Side-chain substitutions in an antibody against a hemerythrin-like protein

The target, a hemerythrin-like metal-binding protein sequence from Magnetobacterium: MPFIVWNDNIGLGIKEIDDQHKVLIDIINNLFDAMSAKRANEILGGIFKELIDYTRYHFSAEEGLMESYKYPEIAQHKSEHEKLTTQVLDLQEQFLQGKVMVDAKLMNFLRDWLIDHIHTSDKKIWRFLNA

The starting antibody, as heavy and light variable domains: VH: EVQLQESGPSLVKPSQTLSLTCSVTGDSITSGHYSWIRKFPGNKLEYMGYIFSTRRTAYHPSLKSRISITRDTSKNQYYLQLNSVTTEDTATYYCASTTDGVWGAGTTVTVSS VL: DIVLTQSPATLSVTPGDSVSLSCRASQSVLAFFHWYQQKSHESPRLLIKYANQRVSGIPSRFSGSGSGTDFTLSINSVETEDFGMYFCQQVASPISTFGGGTKLEIK

A model of the two together, with the target as the first chain:
Amino acid sequence: MPFIVWNDNIGLGIKEIDDQHKVLIDIINNLFDAMSAKRANEILGGIFKELIDYTRYHFSAEEGLMESYKYPEIAQHKSEHEKLTTQVLDLQEQFLQGKVMVDAKLMNFLRDWLIDHIHTSDKKIWRFLNA
Amino acid sequence: EVQLQESGPSLVKPSQTLSLTCSVTGDSITSGHYSWIRKFPGNKLEYMGYIFSTRRTAYHPSLKSRISITRDTSKNQYYLQLNSVTTEDTATYYCASTTDGVWGAGTTVTVSS
Amino acid sequence: DIVLTQSPATLSVTPGDSVSLSCRASQSVLAFFHWYQQKSHESPRLLIKYANQRVSGIPSRFSGSGSGTDFTLSINSVETEDFGMYFCQQVASPISTFGGGTKLEIK
């Protein structure tokens, strides 16, 4: 069973955004599988870099949608994106310095980091678009 | 500033493999989406596929059996390989950065005996 | 596949005229939609991203509007350098699609 299982409660009903969320989930699941298989730090670091790169791409797409629809809370949402990005960049740096390991605590943080953002901030975009 | 430049043959024989290179300057190809797009005679544009990170590609369903998009991060280049070409593959081929909305100048490839 | 239908196929105008180019999607793409200009022997140039966001460096006479299925590119007071081809693109699916284009030509 994958570490994060996609279900309809994660879906926003915005196909492009939901597809990107599925990619982020897949990257996190790959990191979990590599940790569970005790893969080398070079492999874990590569998957971590993939997560950060795709996150930047994904947040850019959300911000484009929000700007075009004149979403009223775009400033707060962008600020959350900056916070989330800083958190994973800091974790990546600590990992490369040997200060943090990819372990169950880090994996639980990454799951909550993604899923909480979807359920709280991203769902507001969907409500706005359907109001 | 991101710049993209296509290179490769201008003439390919039917049944051969078309191989094109996109050289990228001004950004690392490990960030964002990098794609191949072609323009047929008659001005029809077709999005062929993209590469994002070392593990993620996506291809147009009609090309899936014959297309490969790969990269070499040490050269900051990405590549198109299209197998078993026919005269219907005659087109101008562009590489593009979707993130920056920047396209290369294009390279015209004729598939002919 | 999401089909984009551009109209008209050709639009003949005199410089100084204002024009609108239409693109209709076969299903909703929300604002995941771009407009390009392509002049003869040039690469496509991104004009409008996400339906209505003019790209830096694009003249203010260009504007985009619409969402969902119906999109419009407007050019206020056409200039001689504006003649050429205009394409719409949807980016709502992993493999995007383009419209057939509108040729803007001098009357």

The site is almost entirely helical. The heavy chain meets target residues Val23, Asp26 and a stretch from Lys49 to Tyr57, while the light chain meets Glu16, Ile17 and a stretch from Gly64 to Tyr69. Numbering is sequential along each chain; antibody residues are labelled heavy or light, and all others belong to the target.

All structures and outcomes here are computed predictions, untested by experiment. Each variant is made from and compared with the reference, the best design so far, beginning with the starting antibody.

1. Given tyrosine in place of heavy Arg56, in CDR-H2, the variant is expected to surpass the reference in binding. The arginine packs against Val23 and forms salt bridges with Asp26 and Glu50. Tyrosine gives up the charge but packs against Val23, Asp26, Ile27 and Glu50, and hydrogen bonds to Asp26 and Asn30. Nearby, heavy His33 gains contact with Tyr54, while heavy Phe52 loses Tyr57. A broad ring with a polar tip appears to suit this partly hydrophobic, partly acidic patch. This variant becomes the reference.

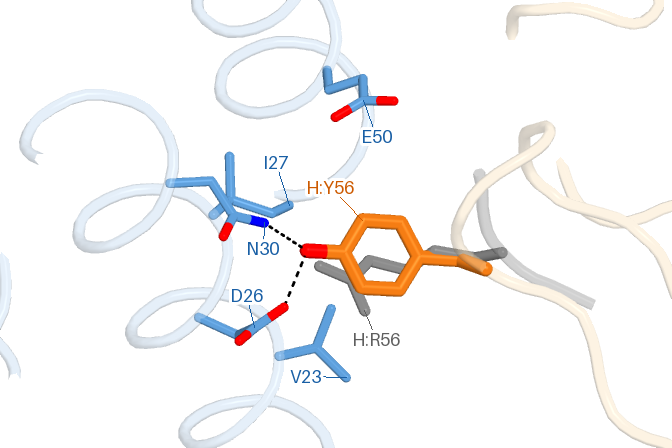
Tyrosine (orange) in place of heavy Arg56 (gray), with target residues Val23, Asp26, Ile27, Asn30 and Glu50 (blue). Throughout, dashed lines are the polar contacts of just the one model drawn; some don't hold up in repeat predictions, and the text doesn't count them.

2. For predicted binding, leucine in place of heavy Phe52 is very harmful. The CDR-H2 phenylalanine rests against Asp53 and Tyr54, whereas the leucine variant has no reliable placement on the target. Leucine is also hydrophobic, but probably cannot reproduce the fit of the flat ring.

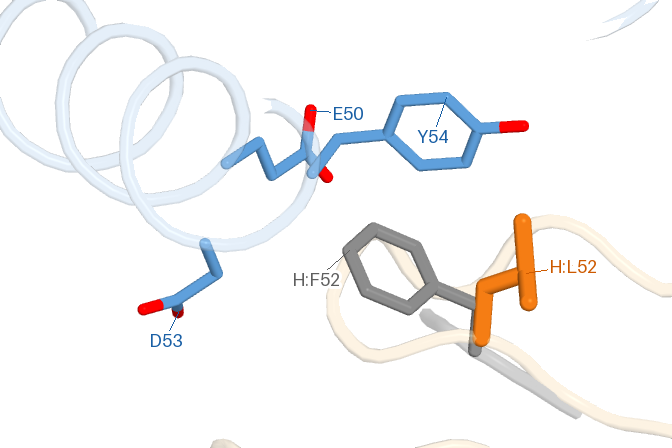
Leucine in place of heavy Phe52, overlaid on the reference pose beside Glu50, Asp53 and Tyr54.

3. Carrying isoleucine in place of light Phe32, the antibody is predicted to attach far less firmly. This CDR-L1 ring lies against Glu16, Ile17 and Leu65, joining separate stretches of the target. Isoleucine is shorter and branches near the backbone, so it may fail to span them. No dependable complex emerges.

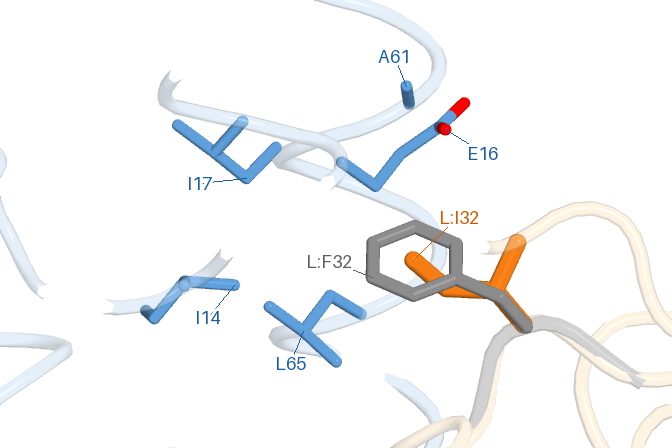
Isoleucine in place of light Phe32, overlaid on the reference pose near Glu16, Ile17 and Leu65.

4. With lysine in place of light Tyr50, modelled recognition is much poorer than in the reference. The CDR-L2 tyrosine packs on Gly64 and hydrogen bonds through its own backbone to Ser68. Glycine leaves an open patch on a helix where a ring can lie close, and a flexible, charged lysine is probably a poor cover for it. The variant's binding position is uncertain.

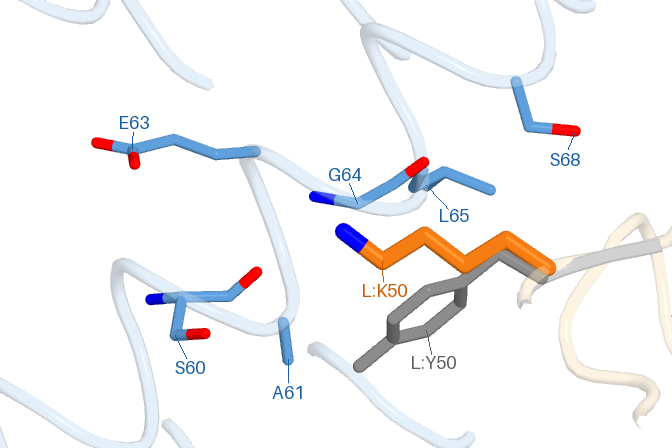
Lysine in place of light Tyr50, overlaid on the reference pose near Gly64 and Ser68.

5. For methionine in place of light Phe32, the computed binding verdict is strongly unfavorable. No convincing arrangement replaces the ring's contacts with Glu16, Ile17 and Leu65. Since methionine is long and adaptable, reach and hydrophobicity alone seem insufficient here.

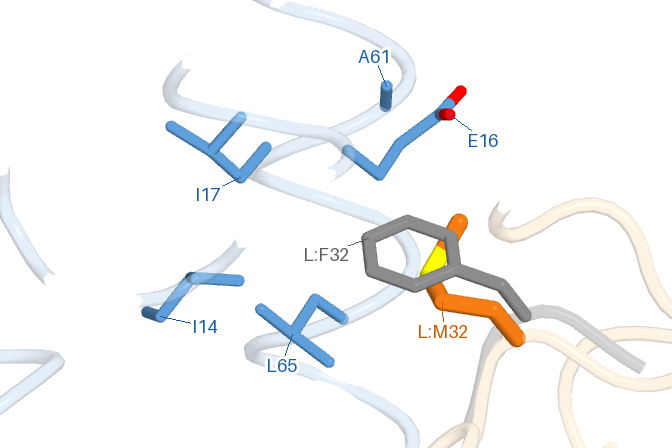
Methionine in place of light Phe32, overlaid on the reference pose near Glu16, Ile17 and Leu65.

6. Given glycine in place of light Leu30, the variant is expected to fall far short of the reference in binding. The leucine, in CDR-L1, packs against Tyr69. Glycine removes that hydrophobic surface and may also loosen the loop, and the complex cannot be modelled with confidence.

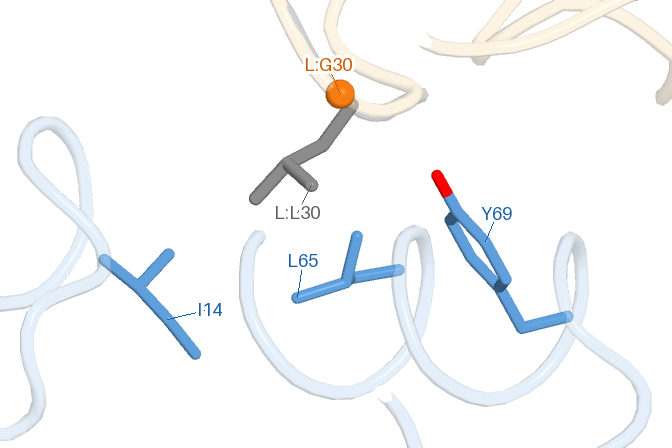
Glycine in place of light Leu30, overlaid on the reference pose near Ile14, Leu65 and Tyr69.

7. Asparagine in place of heavy Ser53 does great harm to predicted binding. The CDR-H2 serine sits against Glu50 and hydrogen bonds to it. Asparagine can also donate hydrogen bonds, but its larger amide may not fit at such close range. The variant finds no secure placement.

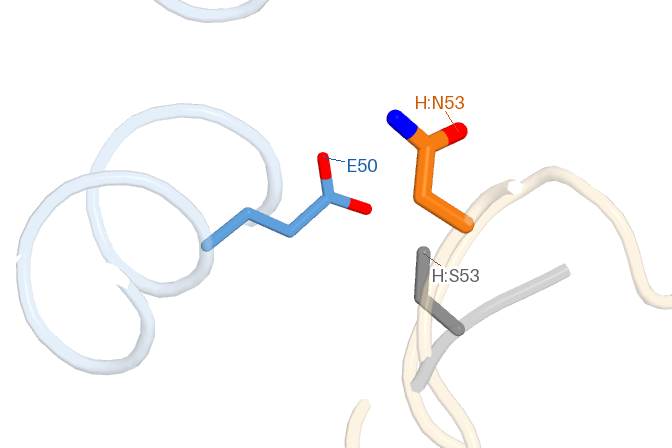
Asparagine in place of heavy Ser53, with target Glu50.

8. Carrying leucine in place of light Ala31, the antibody is expected to hold the target much more weakly. This CDR-L1 alanine already touches Tyr69, so additional carbons may crowd the target's ring. The variant's orientation is too uncertain to confirm a clash.

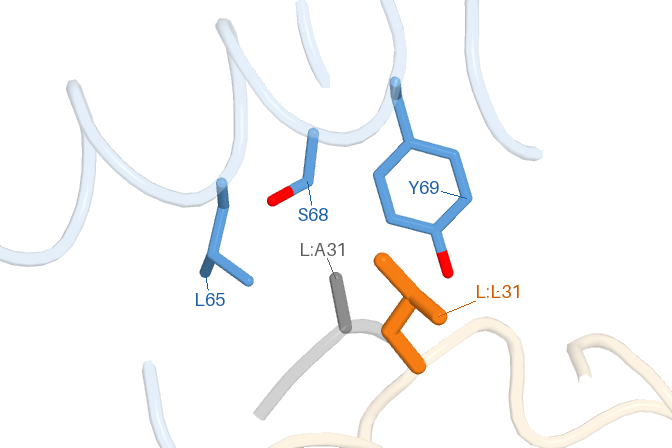
Leucine in place of light Ala31, with target Leu65, Ser68 and Tyr69.

9. With isoleucine in place of light Leu30, predicted recognition is far poorer than in the reference, and no trustworthy complex forms. The two side chains are isomers that differ in where they branch. The packing against Tyr69 therefore seems to depend on shape as well as bulk.

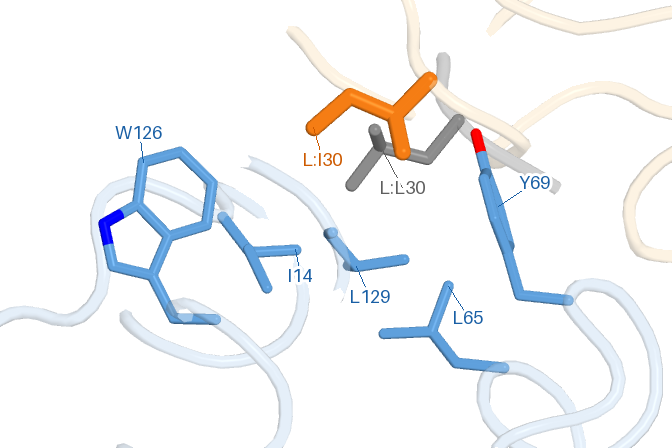
Isoleucine in place of light Leu30, with target residues including Ile14, Leu65 and Tyr69.

10. For tryptophan in place of light Ala92, the modelled binding verdict is decidedly unfavorable. The CDR-L3 alanine only grazes Glu16, and the tryptophan variant has no well-defined position on the target. A slight contact need not mean spare room: the large indole may obstruct the target or disturb neighboring loops.

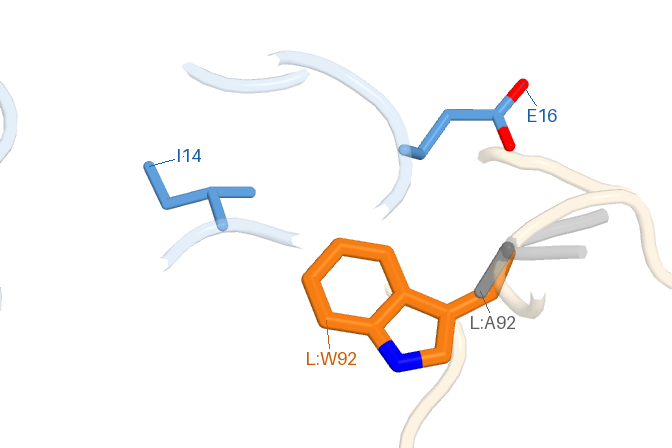
Tryptophan in place of light Ala92, with target Ile14 and Glu16.

11. Given threonine in place of light Leu30, the variant is expected to bind far less well than the reference, and its placement is unresolved. Threonine is shorter and more polar, and branches early as isoleucine does. All the replacements tried here suggest that Tyr69 is best met by leucine's more distant hydrophobic fork.

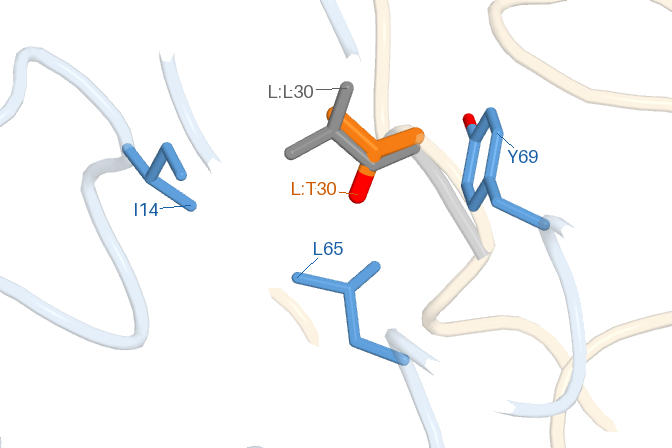
Threonine in place of light Leu30, overlaid on the reference pose near Ile14, Leu65 and Tyr69.

12. For computed binding, glutamine in place of light Pro94 is severely detrimental. The proline makes no persistent contact with the target, and the variant gives no reliable complex, so contacts do not explain the result. Proline restricts the backbone and may hold CDR-L3 in a useful shape.

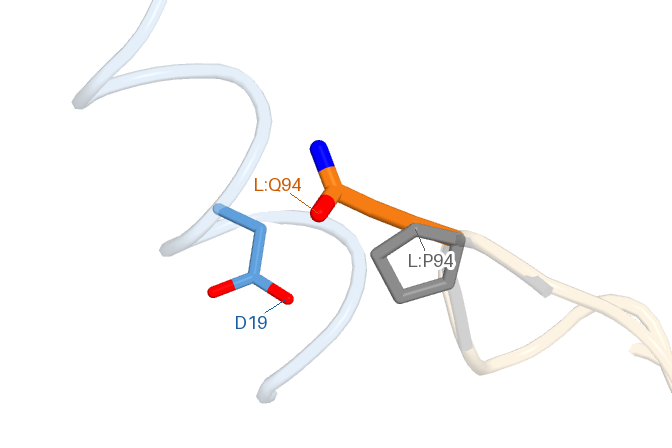
Glutamine in place of light Pro94, overlaid on the reference pose near Asp19.

13. Carrying tyrosine in place of light Phe32, the antibody is predicted to attach much less firmly. The ring is retained, yet the variant cannot be placed with confidence. The added hydroxyl may lack room or a partner among Glu16, Ile17 and Leu65. Taken with isoleucine and methionine, this points to a close fit for phenylalanine itself.

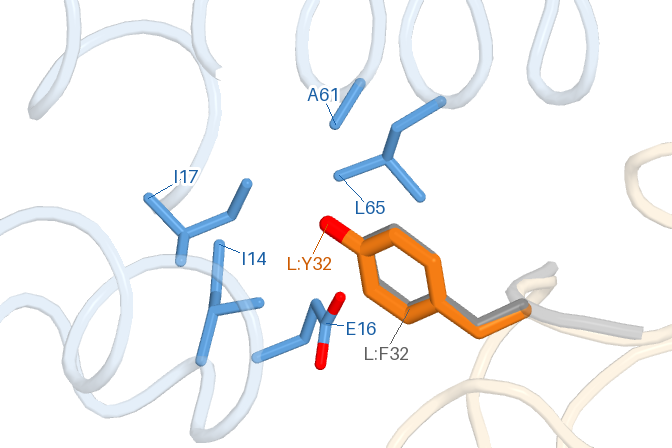
Tyrosine in place of light Phe32, overlaid on the reference pose near Glu16, Ile17 and Leu65.

14. With tyrosine in place of heavy Phe52, modelled recognition is much poorer than in the reference. Tyrosine still packs on Tyr54 and adds hydrogen bonds to the backbone of Glu50 and Tyr54, but loses the contact with Asp53. These contacts do not readily explain so large a drop. Accommodating the hydroxyl may shift the ring, spoiling a fit that leucine also fails to match.

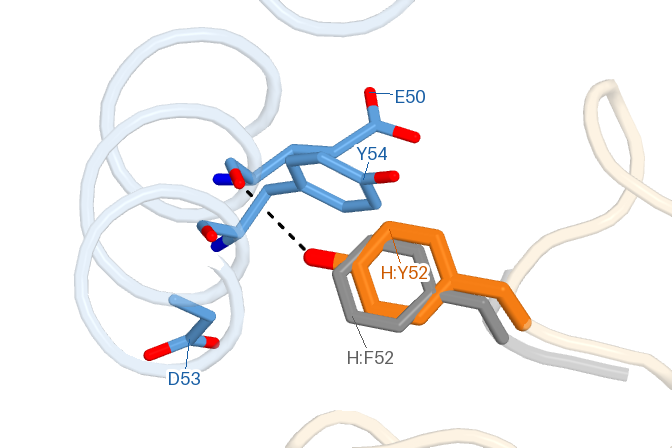
Tyrosine in place of heavy Phe52, with target Glu50, Asp53 and Tyr54.

15. For glycine in place of light Ala92, the predicted binding verdict is favorable. Glycine brushes Glu16 just as alanine does, so the contacts at this position offer no explanation. Removing the methyl group may relieve crowding or let CDR-L3 relax, consistent with the result for tryptophan. This variant becomes the reference.

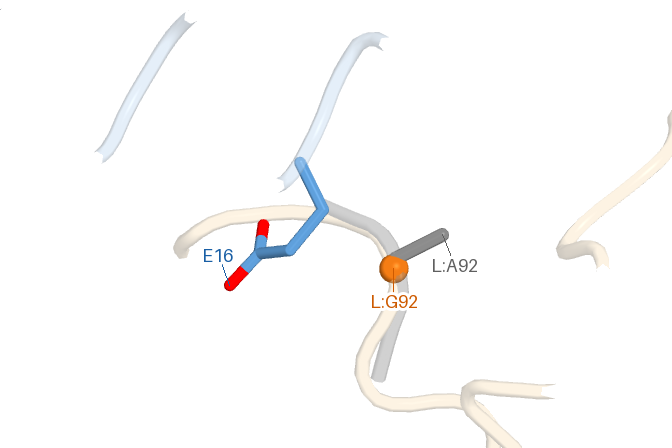
Glycine in place of light Ala92, with target Glu16.

The best design overall carries heavy Tyr56 and light Gly92. It is predicted to bind far better than the starting antibody, with a confidently modelled interface.

Its sequences are: VH: EVQLQESGPSLVKPSQTLSLTCSVTGDSITSGHYSWIRKFPGNKLEYMGYIFSTRYTAYHPSLKSRISITRDTSKNQYYLQLNSVTTEDTATYYCASTTDGVWGAGTTVTVSS VL: DIVLTQSPATLSVTPGDSVSLSCRASQSVLAFFHWYQQKSHESPRLLIKYANQRVSGIPSRFSGSGSGTDFTLSINSVETEDFGMYFCQQVGSPISTFGGGTKLEIK

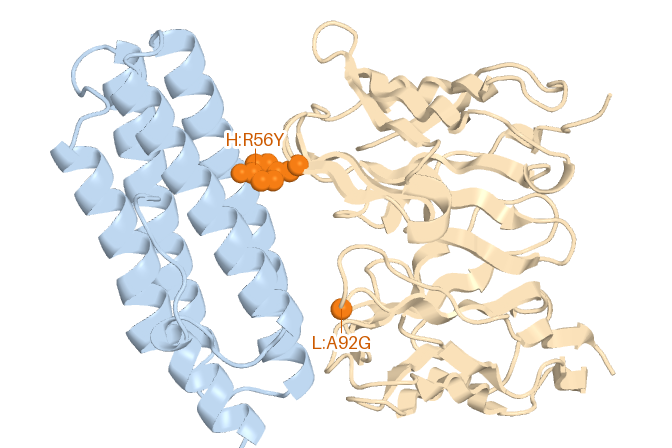
The final complex, with the target pale blue, the antibody pale orange and the substituted positions marked by orange spheres.

On the heavy chain, the predictions favor tyrosine at position 56, covering Val23 and Ile27 and hydrogen bonding to Asp26 and Asn30. They favor phenylalanine at heavy 52 against Asp53 and Tyr54, and a small serine at heavy 53 against Glu50. On the light chain, they favor Phe32 across the target's Glu16, Ile17 and Leu65, and light Tyr50 over Gly64. Light Leu30 and light Ala31 suit Tyr69, with the leucine also reaching Ile14 in the final model. At the margin, light Gly92 and light Pro94 are preferred, perhaps for loop shape. Heavy Thr30, heavy His33, light Asn52 and light Gln53 also make contacts, but their preferences are untested.

The predictions argue against extra bulk at the small positions, aliphatic or charged replacements for the contact rings, hydroxyls on either phenylalanine, and shortening or rebranching light Leu30. Close shape matching appears to matter most, and added hydrogen bonds alone do not ensure better predicted binding.